Point mutants of a nanobody designed against an Actinomycetes helix-turn-helix transcriptional regulator

The target was a helix-turn-helix transcriptional regulator from Actinomycetes, possibly a single domain of it.

Target sequence: MPHASPLERALAERLGLTLRTLREERGLTQEVVAQRSDISRQHLQLLEAGIARRQSREPSNPRIGTLVALAGTLGVPVAQLVDDVFGRQAG

Starting nanobody, numbered sequentially along the chain: QVQLQESGGGLVQAGGSLTLSCAVSGLTFSTYSMGWFRQAPGKEREFVAAIYRSGGYTYYTDSVKGRFTISRDNAKNTVFLQMNSLKPEDTAVYYCAAGARGVLGFRYFIEDLEYWGQGTQVTVSS

Folding the sequences together gives this model.
């Protein structure tokens, strides 16, 4: 199995923290957010933990469509979500 | 060459209002998210509010929600903090900061913030 880089792990953890923060600020449960985003609650739980699988604990790497759905559910522009997680300095 | 200059601080009675401004020069303001922090005597600097570079998203610490409003005017390269219903606990030096990320970076990734102002004192008397 390929090993995730330290950078890849860090980004997955930032995504998880970002998603959890946005959800908690809105007073929403994982169940509600997952249902509205058309993903399982287990999938959202793993995303918030920054992992793709419990056993291997590989860093999560969600599809663009999943990010779009979550951003819509959480009421933020996808661009802001991307900036909060993956953005670096402009320029 | 980049400058963040806060103004609008002062002494105000509890229950009063104050508007802080932060004028920004030396950077492309519209590409930066902006935020406010505060530091009370003997305490660590804490996050207050942030606003996304487009102005379309804001984020506040719990203790100021409903009382403080962050806004920005990209034509004037200025970010504002309207502070209403002030309490003695709001007494602090208030700093503006700039980062090229979204607004959660101001609370959770403070080390990524590039530029800081020198601060303006707000004192709320009982």

All structures and binding effects were computational predictions, and none was measured experimentally.

(1) A100S+L104T versus the starting design: predicted binding was far stronger. The starting nanobody could not be placed reliably on the target, whereas this mutant could. In CDR3, Thr104 lay against target Leu22 and hydrogen-bonded to Gln80 and Asp84, engaging the latter through its backbone too. Ser100 only grazed target Gly87 and Arg88. Threonine's hydroxyl and methyl groups plausibly suited a partly polar site, although the mutations were not separated. This mutant became the working design.

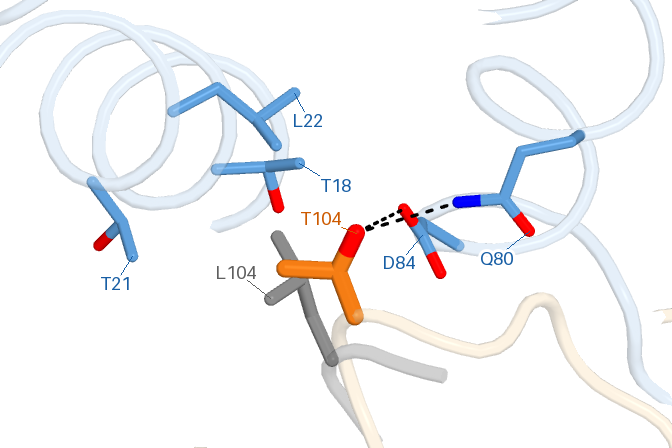
L104T beside target Leu22, Gln80 and Asp84, with the old side chain gray, the new one orange and target residues blue. In every panel, a dashed line is a polar contact in that particular model; a bond that most other predictions lack is treated as absent in the text.

(2) Predicted affinity following Y52L+D112W turned out far lower, and no reliable pose emerged. Tyr52 in CDR2 had rested on target Gln80 and Asp83 and hydrogen-bonded to Asp83 and the Ala79 backbone. Asp112 in CDR3 had formed a salt bridge with target Arg14. Leucine lacks the hydroxyl and tryptophan the charge, so either loss could have been responsible.

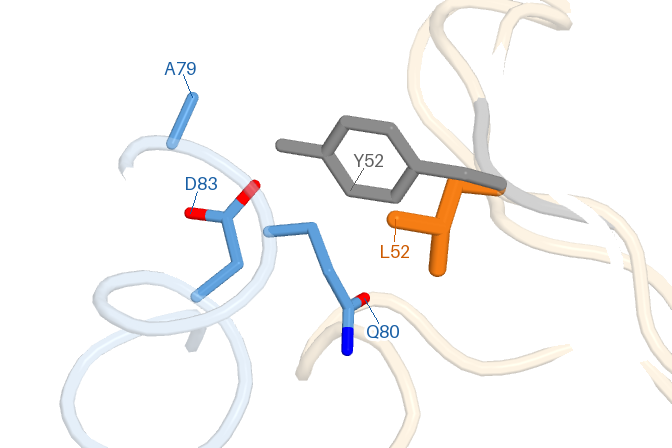
Y52L laid onto the earlier pose, near target Ala79, Gln80 and Asp83.

(3) Modelling suggested that S100T+V103R severely hindered recognition of the target. Ser100 had made only slight contact, but the Val103 backbone had hydrogen-bonded to target Gln80 and Asp84. Larger side chains may have disturbed this close approach of CDR3, though the lack of a credible complex left the cause open.

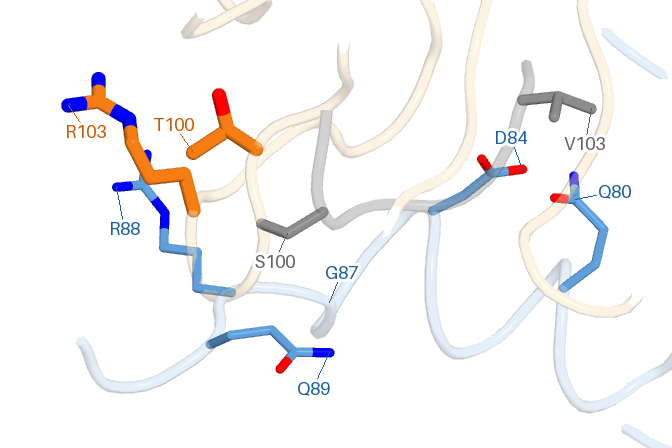
S100T+V103R laid onto the earlier pose, near target Gln80, Asp84, Gly87 and Arg88.

(4) For Y52R+R101Y, the prediction was greatly reduced binding, without a dependable pose. Besides removing the Tyr52 ring, the pair replaced Arg101 in CDR3. That arginine had contacted target Arg14, Gly87 and Arg88 and hydrogen-bonded to the backbone of Asp84 and Val85. Removing a positive charge from beside target Arg14 evidently did not offset the losses.

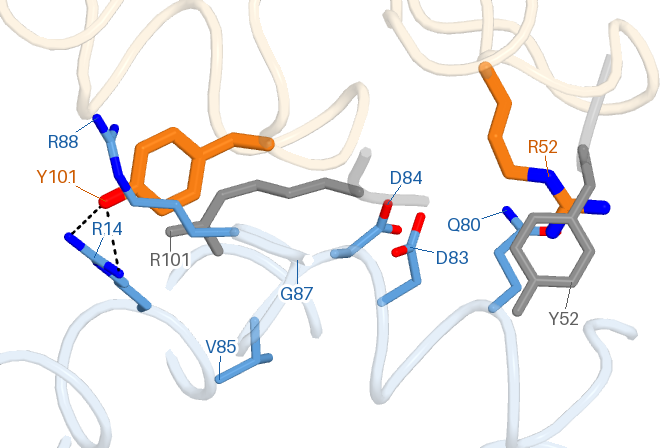
Y52R+R101Y with target Arg14, Gln80, Asp83, Asp84 and Val85.

(5) Swapping in R101Y alone left a far weaker predicted binder. Tyr101 still touched target Gly87 and Arg88, but lost the Arg14 contact and the hydrogen bonds to the target backbone. Binder Gly102 also lost its backbone bond with target Asp83, and Thr104 its contact with target Leu22. The rigid ring appeared to unsettle the neighboring loop.

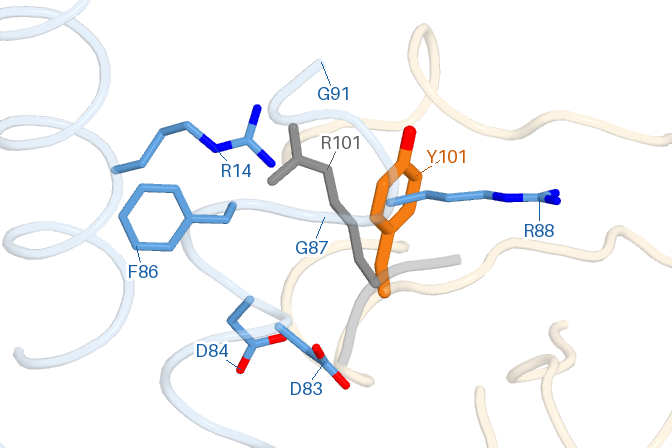
R101Y with target Arg14, Asp84, Gly87 and Arg88.

(6) Predicted affinity after R101Y+T104L stood far below that of the working design, and the mutant could not be positioned with confidence. Leucine could not reproduce the side-chain hydrogen bonding of Thr104 near target Gln80 and Asp84. Because R101Y was already damaging alone, the cost of this reversion remained uncertain.

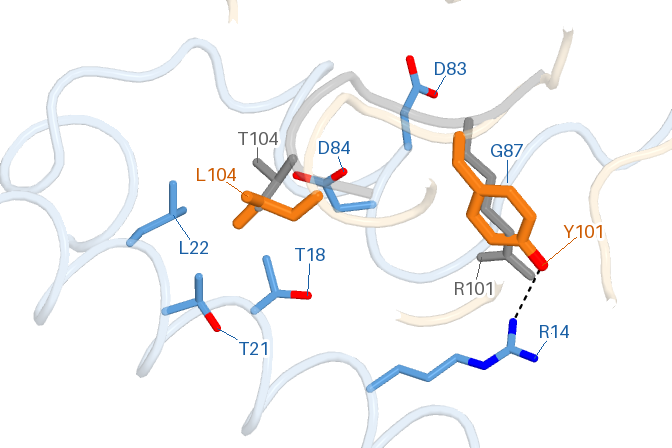
R101Y+T104L with target Arg14, Leu22, Asp84 and Gly87.

(7) D112E versus the working design: predicted binding was stronger. Glu112 preserved the salt bridge with target Arg14. Elsewhere, Tyr32 in CDR1 gained a hydrogen bond to target Arg88, while Thr104 lost contact with target Leu22. The extra methylene may have let the carboxylate reach its partner more comfortably. D112E was carried forward.

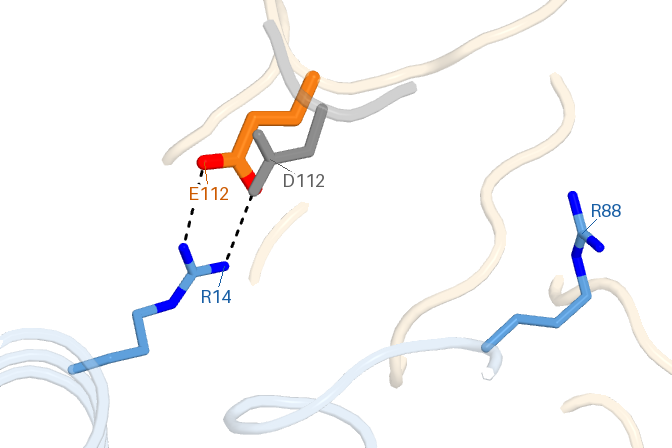
D112E with target Arg14 and Arg88.

(8) Computed affinity following Y57H+Y108L was lower. In CDR2, Tyr57 had covered target Val76, Pro77 and Gln80, whereas His57 reached only Pro77. In CDR3, Tyr108 had touched target Thr21 and Glu25 and hydrogen-bonded to Glu25; Leu108 instead settled against Leu17, Thr18 and Thr21. Binder Gly105 gained a backbone bond to target Asp84, but Arg101 lost its packing with target Arg14 and its bond to Val85. The mutations were not retained.

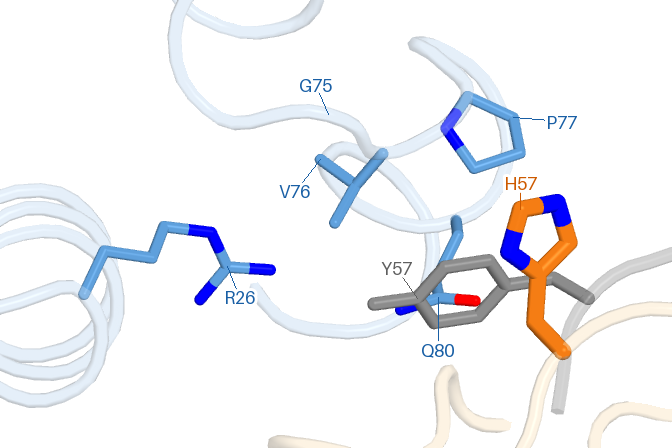
Y57H with target Val76, Pro77 and Gln80.

(9) The model indicated that Y57H alone greatly impaired recognition, leaving no trustworthy pose. The smaller, more polar imidazole was probably a poor cover for the largely nonpolar patch at target Val76 and Pro77. The milder decline in mutant 8 suggested that Leu108 had partly compensated.

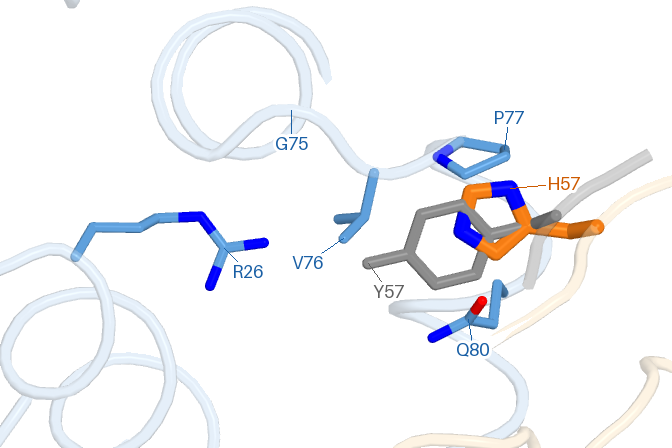
R26, Val76, Pro77 and Gln80 of the target around the Y57H mutation.

(10) R101Y, examined again with Glu112 present, was predicted to reduce binding sharply. Tyr101 again contacted target Gly87 and Arg88 without arginine's hydrogen bonds to the Asp84 and Val85 backbone. The bond from binder Tyr32 to target Arg88 also disappeared. The ring thus seemed poorly accommodated in both backgrounds.

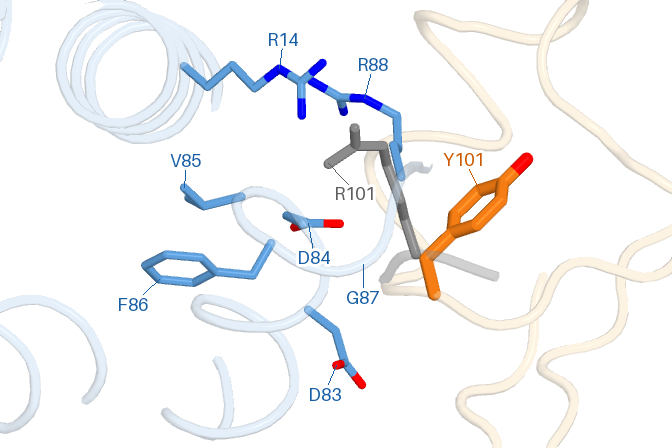
R101Y with target Arg14, Asp84, Val85, Gly87 and Arg88.

(11) Introducing R101D+G105Y gave a much weaker predicted binder with no well-defined pose. Aspartate might have complemented target Arg14, but it would also have faced backbone carbonyls and nearby Asp84. Tyrosine added considerable bulk where Gly105 in CDR3 had just brushed target Asp84. The two effects could not be distinguished.

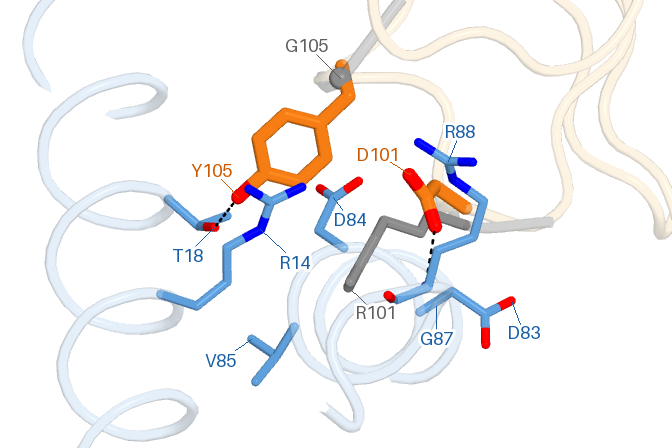
R101D+G105Y with target Arg14, Asp84 and Val85.

(12) Modelled affinity after G105A fell below that of the working design. Like glycine, Ala105 only skimmed target Asp84, and it added a marginal contact with Arg14. These small differences did not explain the decline.

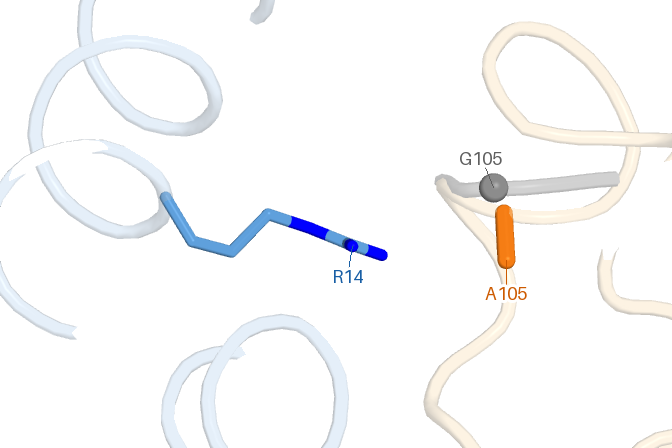
G105A beside target Arg14.

(13) Y59H versus the working design: predicted binding was far weaker. Tyr59 in CDR2 had both leaned against and hydrogen-bonded to target Glu25. His59 kept a hydrogen bond but lost the packing. The larger ring therefore seemed important, although this one contact hardly accounted for so large an effect.

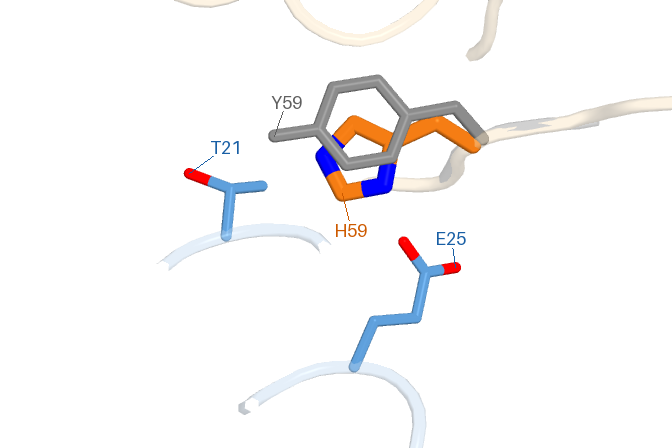
Y59H near target Thr21 and Glu25, with the old binder laid onto the new pose.

(14) Predicted affinity following G105A+Y108L turned out higher. Leu108 gave up tyrosine's hydrogen bond to target Glu25 and nestled against Leu17, Thr18 and Thr21, a helical surface suited to an aliphatic side chain. Ala105 formed a backbone hydrogen bond to target Asp84, and Thr104 gained contact with target Thr18. The binder's Tyr32 bond to target Arg88 and Arg101 packing against target Arg14 were lost. Since G105A alone had been unfavorable, the gain probably came from Leu108 or from the combination. Both mutations entered the working design.

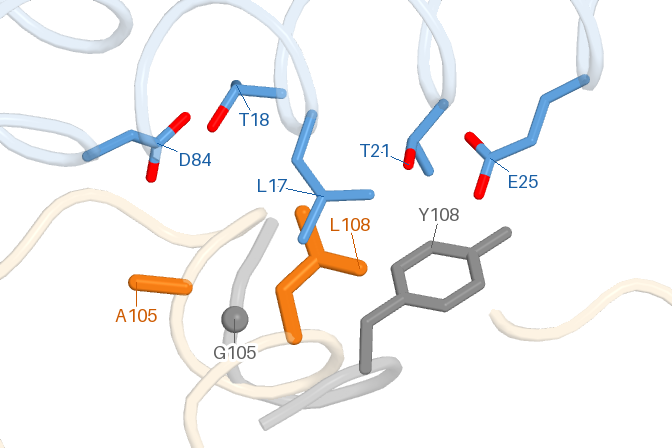
G105A+Y108L with target Leu17, Thr18, Thr21, Glu25 and Asp84.

(15) Modelling suggested that G102D+L108Y strongly hindered recognition, and no convincing complex was obtained. Gly102 in CDR3 had shared a backbone-to-backbone hydrogen bond with target Asp83, so aspartate would have brought bulk and negative charge to an acidic site. The reversion at 108 also removed leucine's fit against target Leu17 and Thr18. Either could have contributed.

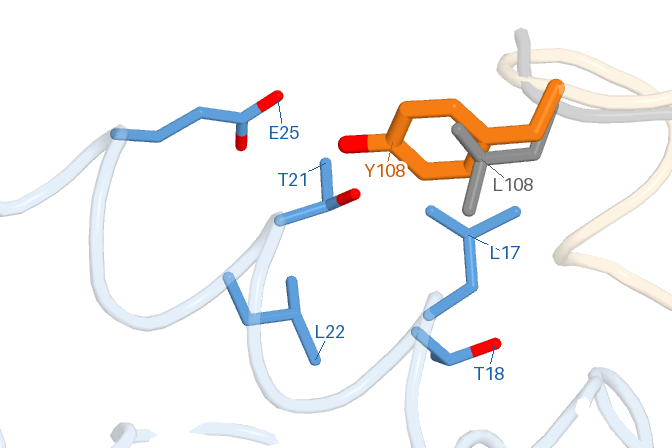
L108Y laid onto the earlier pose, near target Leu17, Thr18, Thr21 and Glu25.

(16) For R101I, the prediction was essentially unchanged binding. Ile101 kept the contact with target Gly87 but lost arginine's hydrogen bonds, which in this background went to the Val85 and Phe86 backbone. It also removed the like charge near target Arg14, and binder Ala105 gained packing against target Asp84. These changes may have balanced, suggesting that tyrosine's shape had mattered more than the absence of arginine. The working design kept Arg101.

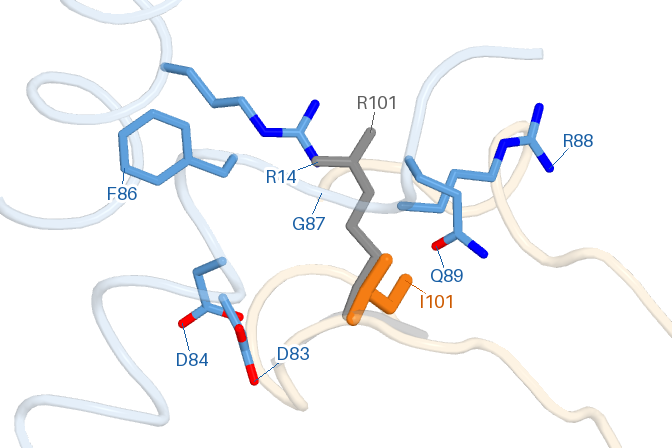
R101I with target Arg14, Phe86 and Gly87.

(17) Swapping in R101K+G102Y left a far poorer predicted binder that could not be placed reliably. Lysine retained the charge near target Arg14 without arginine's broad hydrogen-bonding group. Tyrosine may have crowded the site where the Gly102 backbone met target Asp83. Neither mutation was tested alone.

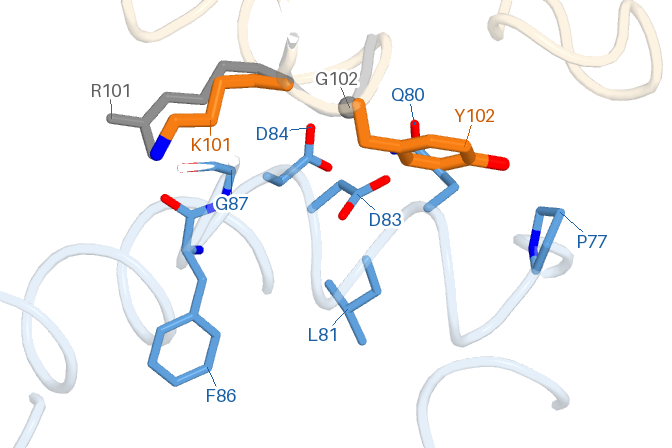
R101K+G102Y laid onto the earlier pose, near target Asp83, Phe86 and Gly87.

(18) Predicted affinity after Y52R+Y57F stood far below that of the working design. Arg52 formed a salt bridge with target Asp83 and touched Ala79 and Gln80, but lost the hydrogen bond to the Ala79 backbone. Phe57 still covered target Val76, Pro77 and Gln80, but lacked the bond that Tyr57 made to Arg26 in this background. Binder Arg101 regained contact with target Arg14, and Gly102 gained a backbone bond to target Asp84. These additions apparently could not make up for replacing the tyrosines.

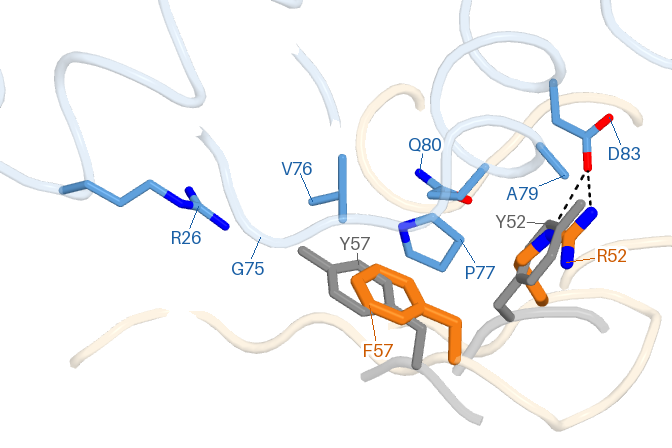
Y52R+Y57F with target Arg26, Val76, Pro77, Ala79, Gln80 and Asp83.

The best design overall was mutant 14, carrying A100S+L104T+G105A+Y108L+D112E. It was predicted to bind far more strongly than the starting nanobody, with moderate confidence in the modelled interface.

Final sequence: QVQLQESGGGLVQAGGSLTLSCAVSGLTFSTYSMGWFRQAPGKEREFVAAIYRSGGYTYYTDSVKGRFTISRDNAKNTVFLQMNSLKPEDTAVYYCAAGSRGVTAFRLFIEELEYWGQGTQVTVSS

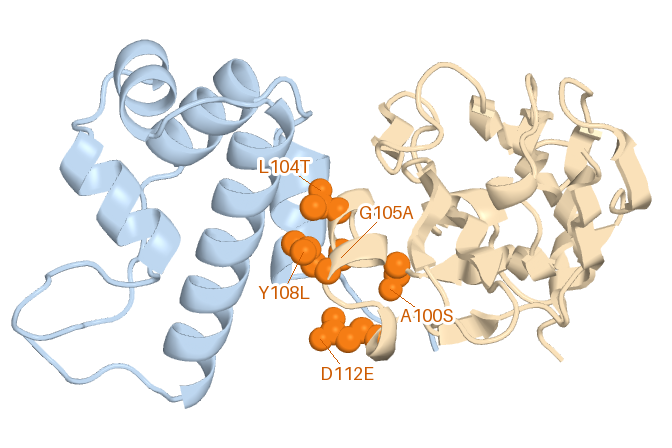
The final complex, with the target pale blue, the binder pale orange and side chains differing from the start as orange spheres.

Overall, the predictions favored tyrosines in CDR2: Tyr52 at target Ala79, Gln80 and Asp83, Tyr57 at target Arg26, Val76 and Pro77, and Tyr59 at target Glu25. In CDR3, they favored a close backbone approach by residues 102 to 105 to target Gln80, Asp83 and Asp84, with glycine at 102, valine at 103 and a small hydroxyl-bearing threonine at 104. Ser100 bonded to the target Arg88 backbone, and aliphatic Leu108, paired with Ala105, covered target Leu17, Thr18 and Thr21 beside binder Phe109. Glutamate was preferred to aspartate at 112, opposite target Arg14. Binder Arg53 and Arg107, never varied, formed salt bridges with target Asp83 and Glu25, respectively. Position 101 accepted arginine or isoleucine. The predictions argued against tyrosine at 101, histidine at 57 or 59, and Ala105 without Leu108. Replacing Tyr52, or placing large or charged residues at 102, 103 or 105, was also disfavored, although only in double mutants.